# Molecular recognition of a Neisseria adhesin by a nanobody

The target was an adhesin from Neisseria, possibly a single domain of the protein, and the binder was a 121-residue nanobody.

Target sequence: MIAACATHIPASGFYADESYAKRSEGYDWVGIDIAQIDREHYRVTVNSRSDTNRPTCSGNFTARVVGRDTLQVDSEQGPFQLVFGKDSLTIDSEEDDRILYYFCRGGASLIGEYHKFR

Starting nanobody: QVQLVESGGRLVQTGGSLRLSCAASGDLSSVSRYGWFRQAPGKEREFVAAINLAKGKTYYADSVAGRFTISRDNAKNTVALQMNSLKPEDTAIYYCAAFLRGLAGASAKYWGQGTQVTVSS

Folding the sequences together gives this model.
């Protein structure tokens, strides 16, 4: 445990849904890249399968640290949170689940638990 | 595994009302949310409404807010969509969907076969 301002959020990582492991079989997937910008900010990038013309989900955000294990994205559609576990992150919105459907197509959403791959 | 069966779609006149029902069966213990989506001819499937079971909250696309209401009826495992003040733009196949706790993004979701709603001018 380092100083009180320390977080339990990795400086970088890639987290993906369960389908990512089957991407070579043609399954659609959503992945979340994080990269620390400074002590209080992260770049959060939403990636998905893009071998078609239209990605299932997409987004590129600046997030701020709001807790030891939590980032908040203040998107143009409203706020949502990334909560980190040991080898996972969970995306949810305290305010409005609808925000998490906005960045996706075809009934997909950002909602849920993503597992670390890197 | 989850099975979803929609019913209630039919032809209605502009300004009319219609109630869709979705019967859910199978292993529902991991379902965290139900939603209604729709797909008009030549368009992508779009979000209509969702109910978050854990939070007890409902959410609506802007195009239907104030006109549509998602609910779970008194019988467990049934999700309804009450549609009022229907417009020709609401014409679509309506799909019920179930989202599982612990899965994310484009991971497994269960879909019904859809029910056709047609709103005549």
């Amino acid at each position: 445990m380092i100083a009180a301002c320390a977080t339990h959020i990795p400086a970088s990582g890639f987290y993906a849904d369960e389908s990512y492991a089957k991407r070579s079989e043609g399954y659609d997937w959503v992945g979340i890249d994080i990269a620390q910008i400074d002590r209080e900010h992260y770049r959060v990038t939403v990636n998905s399968r893009s071998d078609t013309n239209r990605p299932t989900c997409s987004g590129n955000f600046t997030a701020r640290v709001v807790g030891r294990d939590t980032l908040q994205v203040d998107s143009e559609q409203g706020p949502f949170q990334l909560v980190f576990g040991k080898d996972s992150l969970t995306i949810d919105s305290e305010e409005d689940d609808r925000i998490l459907y906005y960045f996706c197509r075809g009934g997909a959403s950002l909602i849920g638990e993503y597992h670390k791959f890197r | 595994q989850v099975q979803l069966v929609e019913s209630g779609g039919r032809l209605v006149q502009t300004g009319g009302s219609l109630r869709l029902s979705c019967a859910a069966s199978g292993d529902l213990s991991s379902v965290s949310r139900y939603g209604w989506f729709r797909q008009a001819p030549g368009k992508e499937r779009e979000f209509v409404a969702a109910i978050n079971l854990a939070k007890g909250k409902t959410y609506y696309a802007d195009s239907v807010a104030g006109r549509f209401t998602i609910s779970r009826d008194n019988a467990k495992n049934t999700v309804a969509l009450q549609m009022n003040s229907l417009k020709p733009e609401d014409t679509a196949i309506y799909y019920c969907a179930a989202f599982l706790r612990g899965l994310a993004g484009a991971s497994a979701k269960y879909w019904g076969q859809g029910t056709q709603v047609t709103v005549s001018s």

The target's site combined an acidic patch (Asp92, Asp96, Asp97), a helix bearing Arg98 and Tyr101, a glycine-rich loop from Arg105 to Gly112, and a flank including Asp17, Glu18, Asp28, Trp29 and Glu113. Numbering is sequential along each chain rather than by antibody convention.

All structures and binding effects described here were model predictions, and experiments might show otherwise. Every mutation was in the nanobody, and each mutant was compared with the baseline, the best design up to that point.

## F99S + L103Y + S107T

In CDR3, Phe99 packed on target Tyr101 and Leu103 on target Glu18, while Ser107 formed hydrogen bonds with target Asp17 and Glu18. The mutant was inferior by the score. It had no reliable pose; losing the aromatic contact may have mattered, but the three effects could not be separated.

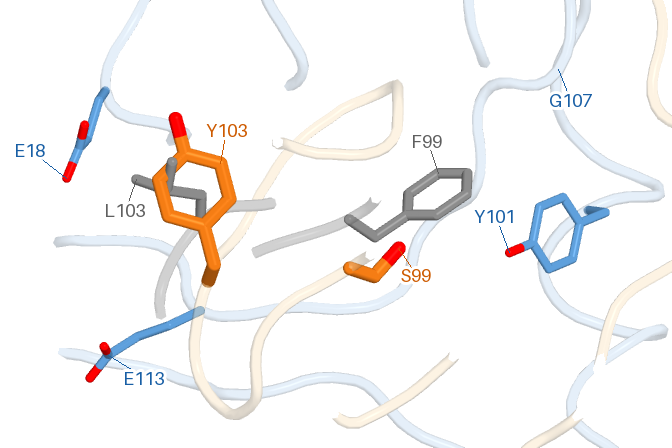
L103Y and F99S with target Glu18, Tyr101, Gly107 and Glu113; old side chains are gray, new ones orange and target residues blue. Only one of the repeated predictions is pictured each time, with dashes for its possible hydrogen bonds; a bond that most other predictions lack is treated as absent in the text.

## G56E

Gly56, in CDR2, had no lasting contact with the target. The score placed the mutant as superior, and it became the baseline. Glu56 made no stable contact either, and nanobody Arg45 lost its hydrogen bond to the backbone of target Gly106, so the contacts did not explain the gain.

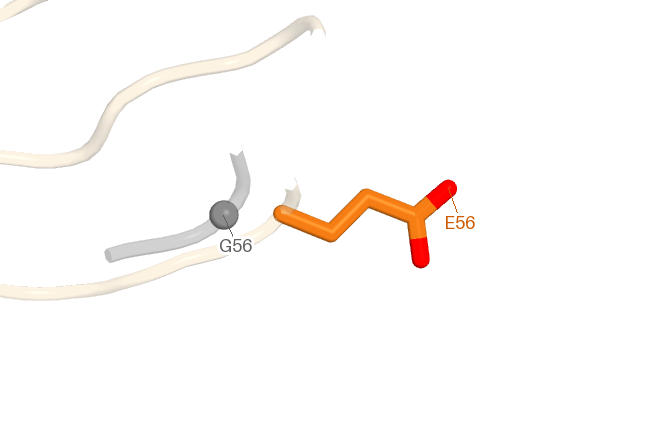
G56E, with no target residue near enough to draw.

## Y59L + G102Y + A106G

Tyr59, in CDR2, lay against target Asp96, Asp97 and Arg98. In CDR3, Gly102 grazed target Glu113 and His115, and Ala106 packed on target Asp28 and Trp29, its backbone hydrogen-bonded to Asp17. This combination scored as far inferior. No convincing complex emerged, perhaps because two packing residues shrank while a glycine gained a bulky ring.

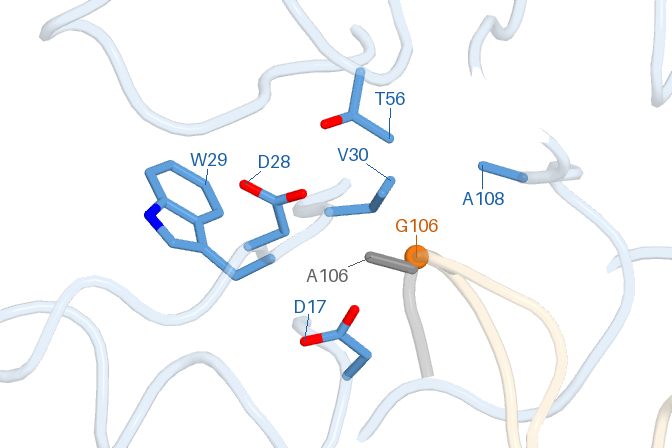
A106G with target Asp17, Asp28, Trp29 and Val30.

## L103Q + G105Q + K109Y

In the baseline's CDR3, Leu103 shared a backbone hydrogen bond with target Glu113, Gly105 brushed target Asp17, Val30 and nearby residues, and Lys109 bonded to the backbone of target Gly107. By the score, the mutant was greatly inferior. Its placement was uncertain; one possibility was that position 105 lacked room for a side chain.

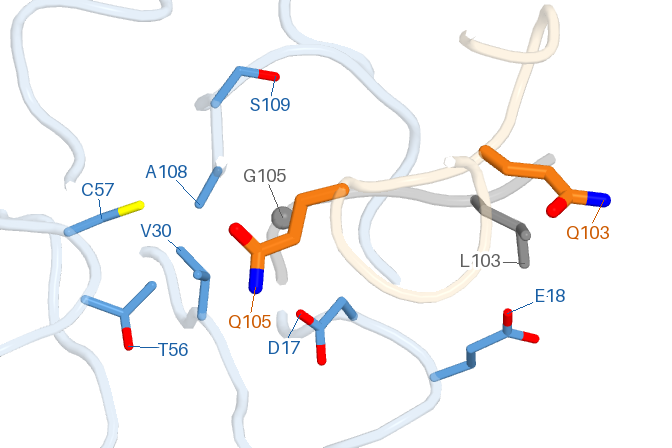
G105Q and L103Q with target Asp17, Glu18, Val30 and Ser109.

## F99I + L103R + A104S

Phe99 rested on target Tyr101, Leu103 bonded to the backbone of target Glu113, and Ala104 packed on target Gly112, Glu113 and Tyr114. The result was far inferior by the score. Arg103 formed a salt bridge with target Glu18, but Ile99 and Ser104 only skimmed the surface. Nanobody Arg45 regained its hydrogen bond, while Glu44 lost a salt bridge to target Arg105 and Ala106 its bond to target Asp17. Looser packing probably outweighed the new charge pair.

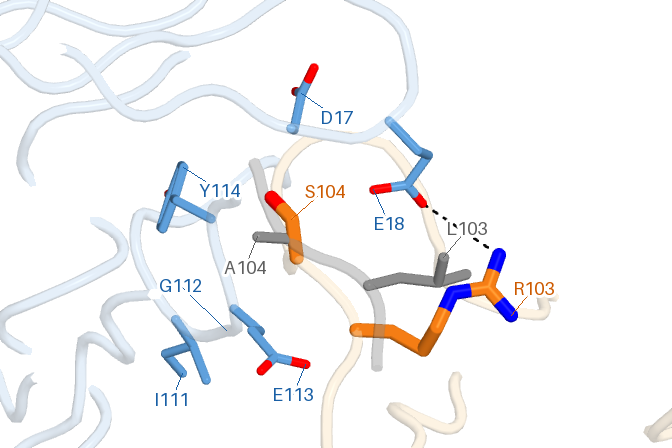
A104S and L103R with target Asp17, Glu18, Gly112, Glu113 and Tyr114.

## L103I + A106S + S107G

Leu103 and Ala106 held target Glu113 and Asp17, respectively, through backbone hydrogen bonds, and Ser107 now touched target Asp17, Glu18 and Ser19 only lightly. The score marked the mutant as much inferior. It yielded no dependable pose, though branching at 103 or added flexibility at 107 could have unsettled CDR3.

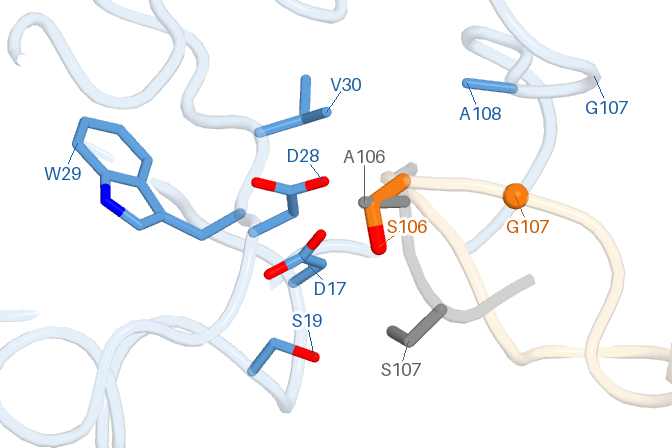
A106S and S107G with target Asp17, Ser19, Asp28 and Trp29.

## R101H + A104K + S107E

Nanobody Arg101 had no regular partner, Ala104 sat against target Gly112, Glu113 and Tyr114, and Ser107 lay near target Asp17 and Glu18. This mutant proved far inferior by the score. It could not be placed with confidence. Lysine may have been too long for the alanine's niche, and glutamate may have been repelled by its acidic neighbours.

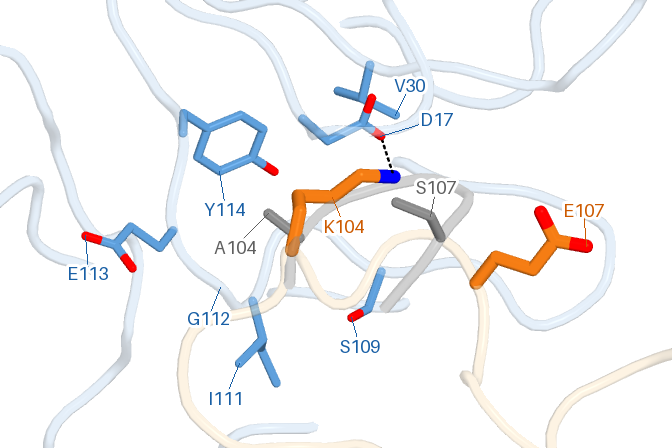
A104K and S107E with target Asp17, Gly112, Glu113 and Tyr114.

## N52E + L103F + G105D

Asn52, in CDR2, donated a hydrogen bond to target Asp97, Leu103 bonded to the backbone of target Glu113, and Gly105 lay close to target Asp17. Scoring found the mutant inferior by a wide margin. No trustworthy pose remained, plausibly because both new carboxylates would have faced target aspartates.

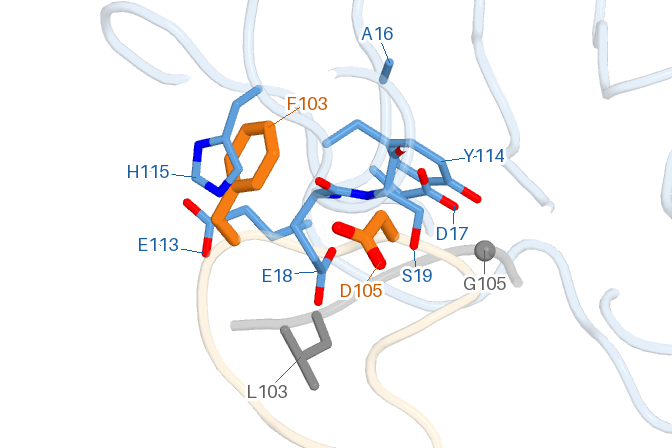
G105D and L103F, laid onto the earlier design's pose, with target Asp17, Glu18, Glu113 and Tyr114.

## G102S + L103N + S107F

Gly102 and Ser107 made only glancing contacts, near target Glu113 and Glu18 respectively, while Leu103 had its backbone bond to Glu113. The mutant was far inferior by the score. Its binding mode was unresolved, leaving crowding by the phenylalanine as just one possible cause.

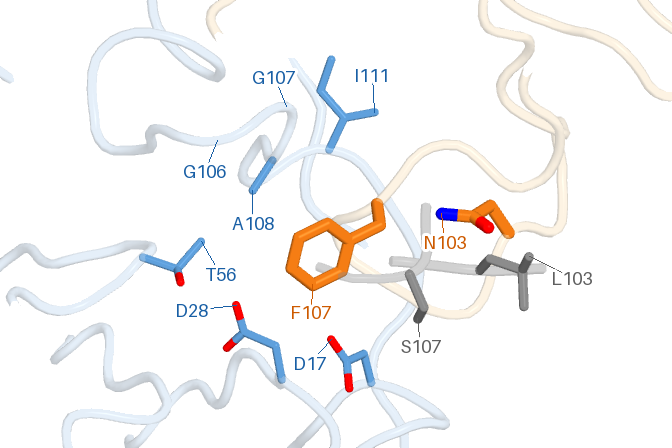
S107F and L103N with target Asp17, Asp28, Gly106 and Gly107.

## L103R + A106P + S107A

Leu103 bonded to the backbone of target Glu113, Ala106 met target Asp17, Asp28 and Trp29, and Ser107 grazed target Glu18. Superior by the score, this mutant became the baseline.

Arg103 kept the backbone bond and added a salt bridge to target Glu18, against which Ala107 also packed. Pro106 rested on target Asp28 without the bond to Asp17, and nanobody Arg45 recovered its bond to target Gly106. Charge pairing and a stiffer loop probably helped, although L103R had also appeared in a far inferior mutant and could not be credited alone.

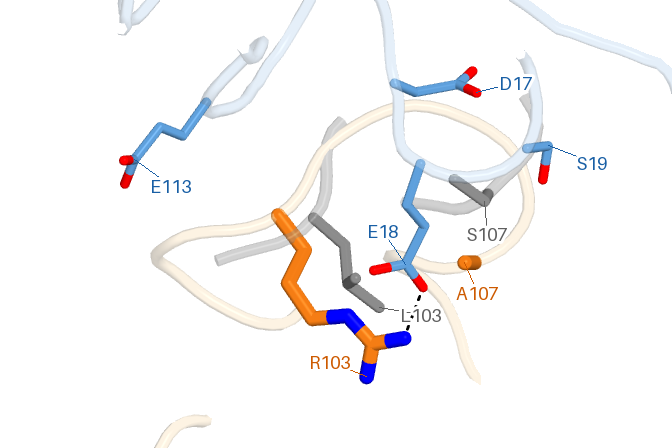
L103R and S107A with target Asp17, Glu18, Ser19 and Glu113.

## L28T + A54I + K109L

Leu28 in CDR1 and Ala54 in CDR2 had no persistent target contacts, whereas Lys109 hydrogen-bonded to the backbone of target Gly107. The mutant scored as superior, and all three mutations were carried forward. Thr28 and Ile54 also lacked steady partners, and Leu109 merely brushed target Gly107 and Ala108. The contacts offered no reason for the improvement.

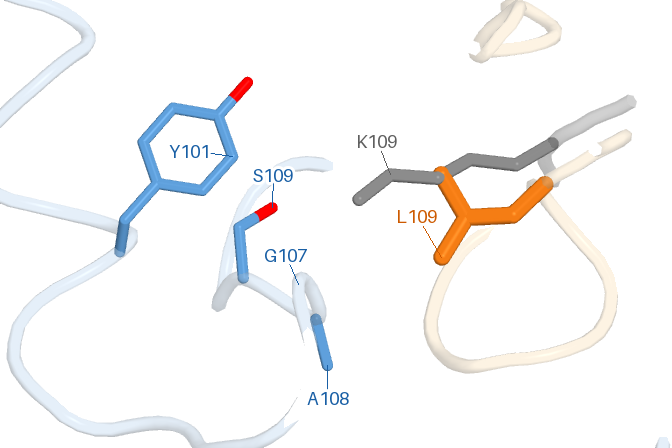
K109L with target Tyr101, Gly107, Ala108 and Ser109.

## Y59V + R103V + A104G

Tyr59 covered target Asp96, Asp97 and Arg98, Arg103 paired with target Glu18, and Ala104 packed along target Gly112 to Tyr114. The score judged this mutant far inferior. No credible pose was found, likely reflecting the combined removal of a ring, a charge and a well-seated methyl group.

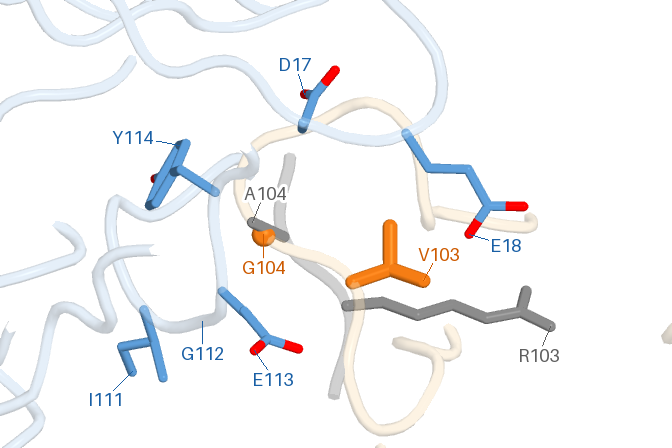
A104G and R103V with target Glu18, Gly112, Glu113 and Tyr114.

## R33N + A50T + F99Y

Arg33, in CDR1, formed salt bridges with target Asp92 and Asp97 and packed on target Ile111. Ala50, in CDR2, just reached target Tyr101, on which Phe99 rested. The mutant was superior by the score and replaced the baseline.

Asn33 gave up the salt bridges, but Thr50 and Tyr99 both packed on target Tyr101, and Tyr99 added a hydrogen bond to the backbone of target Gly107. The backbone bond with target Glu113 passed from Arg103 to Gly102, while Pro106 and Trp111 gained packing on target Trp29 and Gly106, respectively. A closer overall fit apparently compensated for the lost charge pairs.

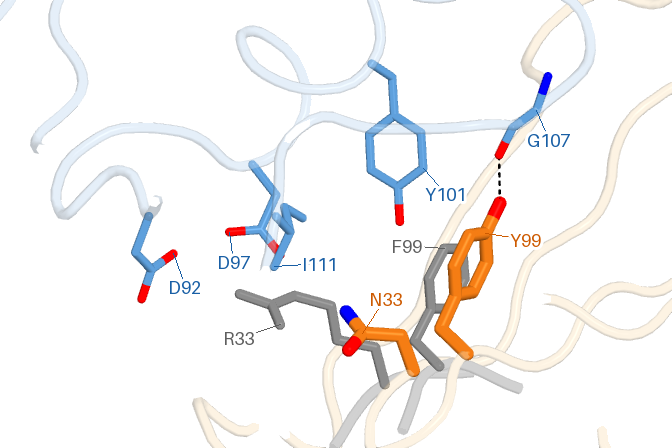
R33N and F99Y with target Asp92, Asp97, Tyr101, Gly107 and Ile111.

## K55S + Y99S + G102R

Lys55, in CDR2, bridged target Asp92 and Asp97 and bonded to the backbone of Ser93. Tyr99 engaged target Tyr101 and Gly107, and Gly102 bonded to target Glu113. By the score, the mutant was vastly inferior. It had no well-defined pose. With Arg33 gone, losing Lys55 would have left those aspartates without a salt bridge, though the other mutations could also have been responsible.

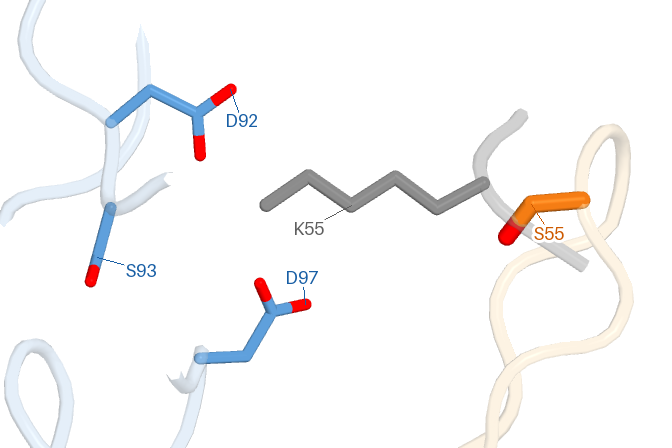
K55S, laid onto the earlier design's pose, with target Asp92, Ser93 and Asp97.

## Y99W

Tyr99 packed on target Tyr101 and hydrogen-bonded to the backbone of target Gly107. This single mutation gave a far inferior design by the score. Trp99 retained the packing but not the hydrogen bond. Although Ala104 gained contact with target Glu113, Arg45 and Gly102 lost their bonds to the target's backbone. Since phenylalanine had served without a hydroxyl, the larger ring probably also disturbed the fit.

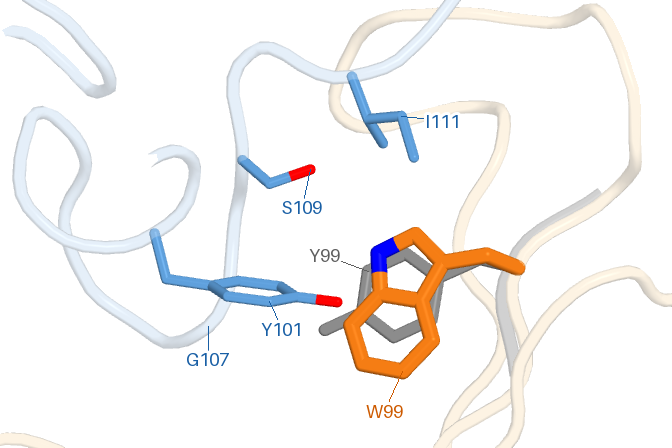
Y99W with target Tyr101, Gly107, Ser109 and Ile111.

## P106T

Pro106 lay against target Asp28 and Trp29. Its replacement scored as much inferior. Thr106 traded that packing for a hydrogen bond to the backbone of target Asp28. Arg103 and Ala104 gained some packing, but Arg45 and Gly102 lost their hydrogen bonds and Trp111 its contact with target Gly106. This position seemed to suit a compact nonpolar residue, as alanine had also been.

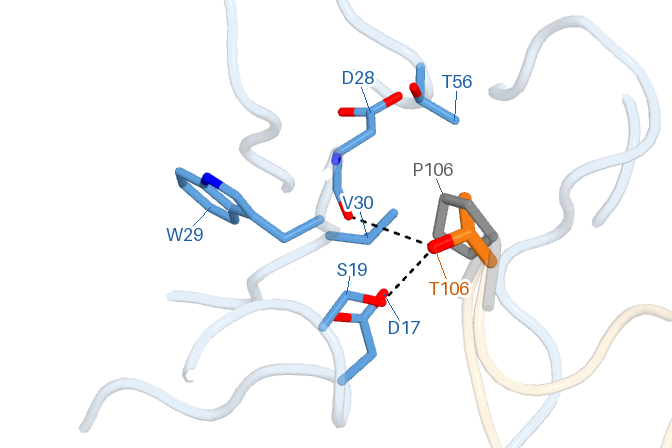
P106T with target Asp17, Asp28, Trp29 and Val30.

## N52T

Asn52 was hydrogen-bonded to target Asp97. The threonine mutant was far inferior by the score and had no reliable pose. Its shorter, branched side chain may have been unable to reach the carboxylate as the amide had.

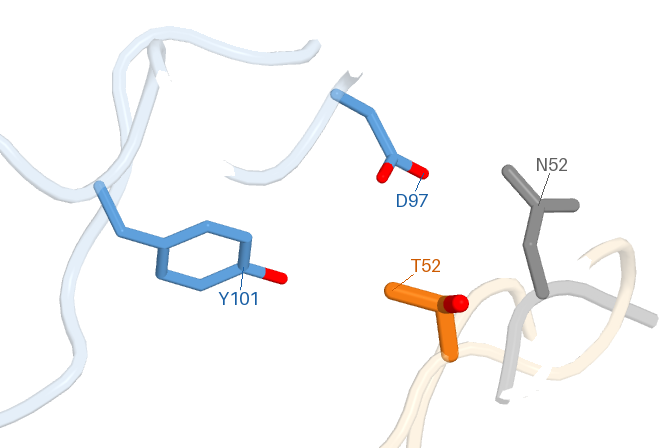
N52T with target Asp97 and Tyr101.

## Y59D

Tyr59 spread across target Asp96, Asp97 and Arg98. The score rated the mutant inferior. Asp59 formed a salt bridge with target Arg98 and both bonded to and packed on Tyr101, but sat near the like charge of Asp96. Despite new packing by Asn33, Phe37 and Asn52, the nanobody lost the contacts of Phe37 and Thr50 with target Tyr101 and of Phe47 with target Arg98. Repulsion and this lost packing likely outweighed the gains.

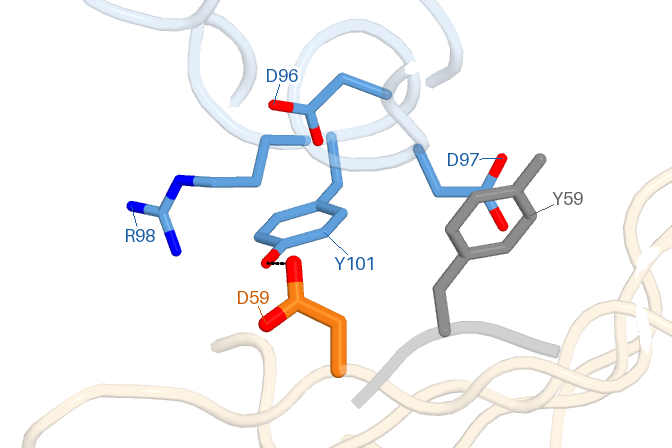
Y59D with target Asp96, Asp97, Arg98 and Tyr101.

## The resulting design and the target's preferences

The best design was the baseline established by R33N + A50T + F99Y, which also carried G56E, L103R + A106P + S107A and L28T + A54I + K109L. It was far superior to the start by the score, with a confidently predicted interface.

Final nanobody: QVQLVESGGRLVQTGGSLRLSCAASGDTSSVSNYGWFRQAPGKEREFVATINLIKEKTYYADSVAGRFTISRDNAKNTVALQMNSLKPEDTAIYYCAAYLRGRAGPAALYWGQGTQVTVSS

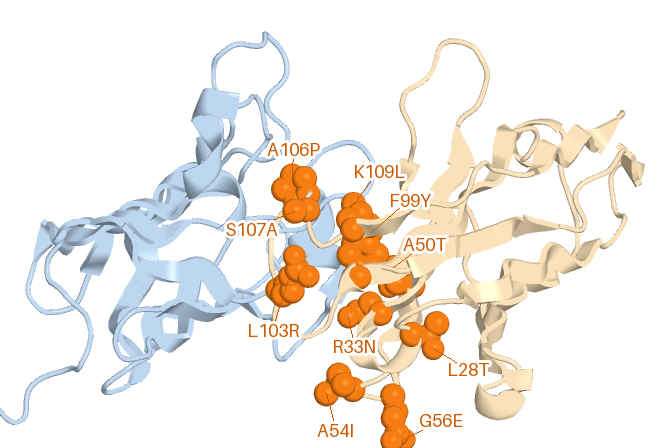
The final complex, with the target pale blue, the nanobody pale orange and side chains that differ from the start as orange spheres.

The predictions favored enclosing target Tyr101 with nanobody Phe37, Phe47, Thr50 and Tyr99, with a ring no larger than tyrosine at 99. The acidic patch was best met by an amide at 52, a positive charge at 55 and an uncharged aromatic at 59; the salt bridges of Arg33 were dispensable in the combination tested. In the framework, which was never varied, Glu44 paired with target Arg54 and Arg105, Asp62 paired with target Arg98, and Arg45 and Trp111 lay against the glycine-rich loop.

In CDR3, the favored arrangement placed arginine at 103 opposite target Glu18, glycines at 102 and 105, alanine at 104 and proline at 106 against target Asp28 and Trp29, although only the proline was tested by a single mutation. The predictions argued against bulk at these small positions, carboxylates beside the target's acidic residues, and exchanging close packing for an isolated polar contact.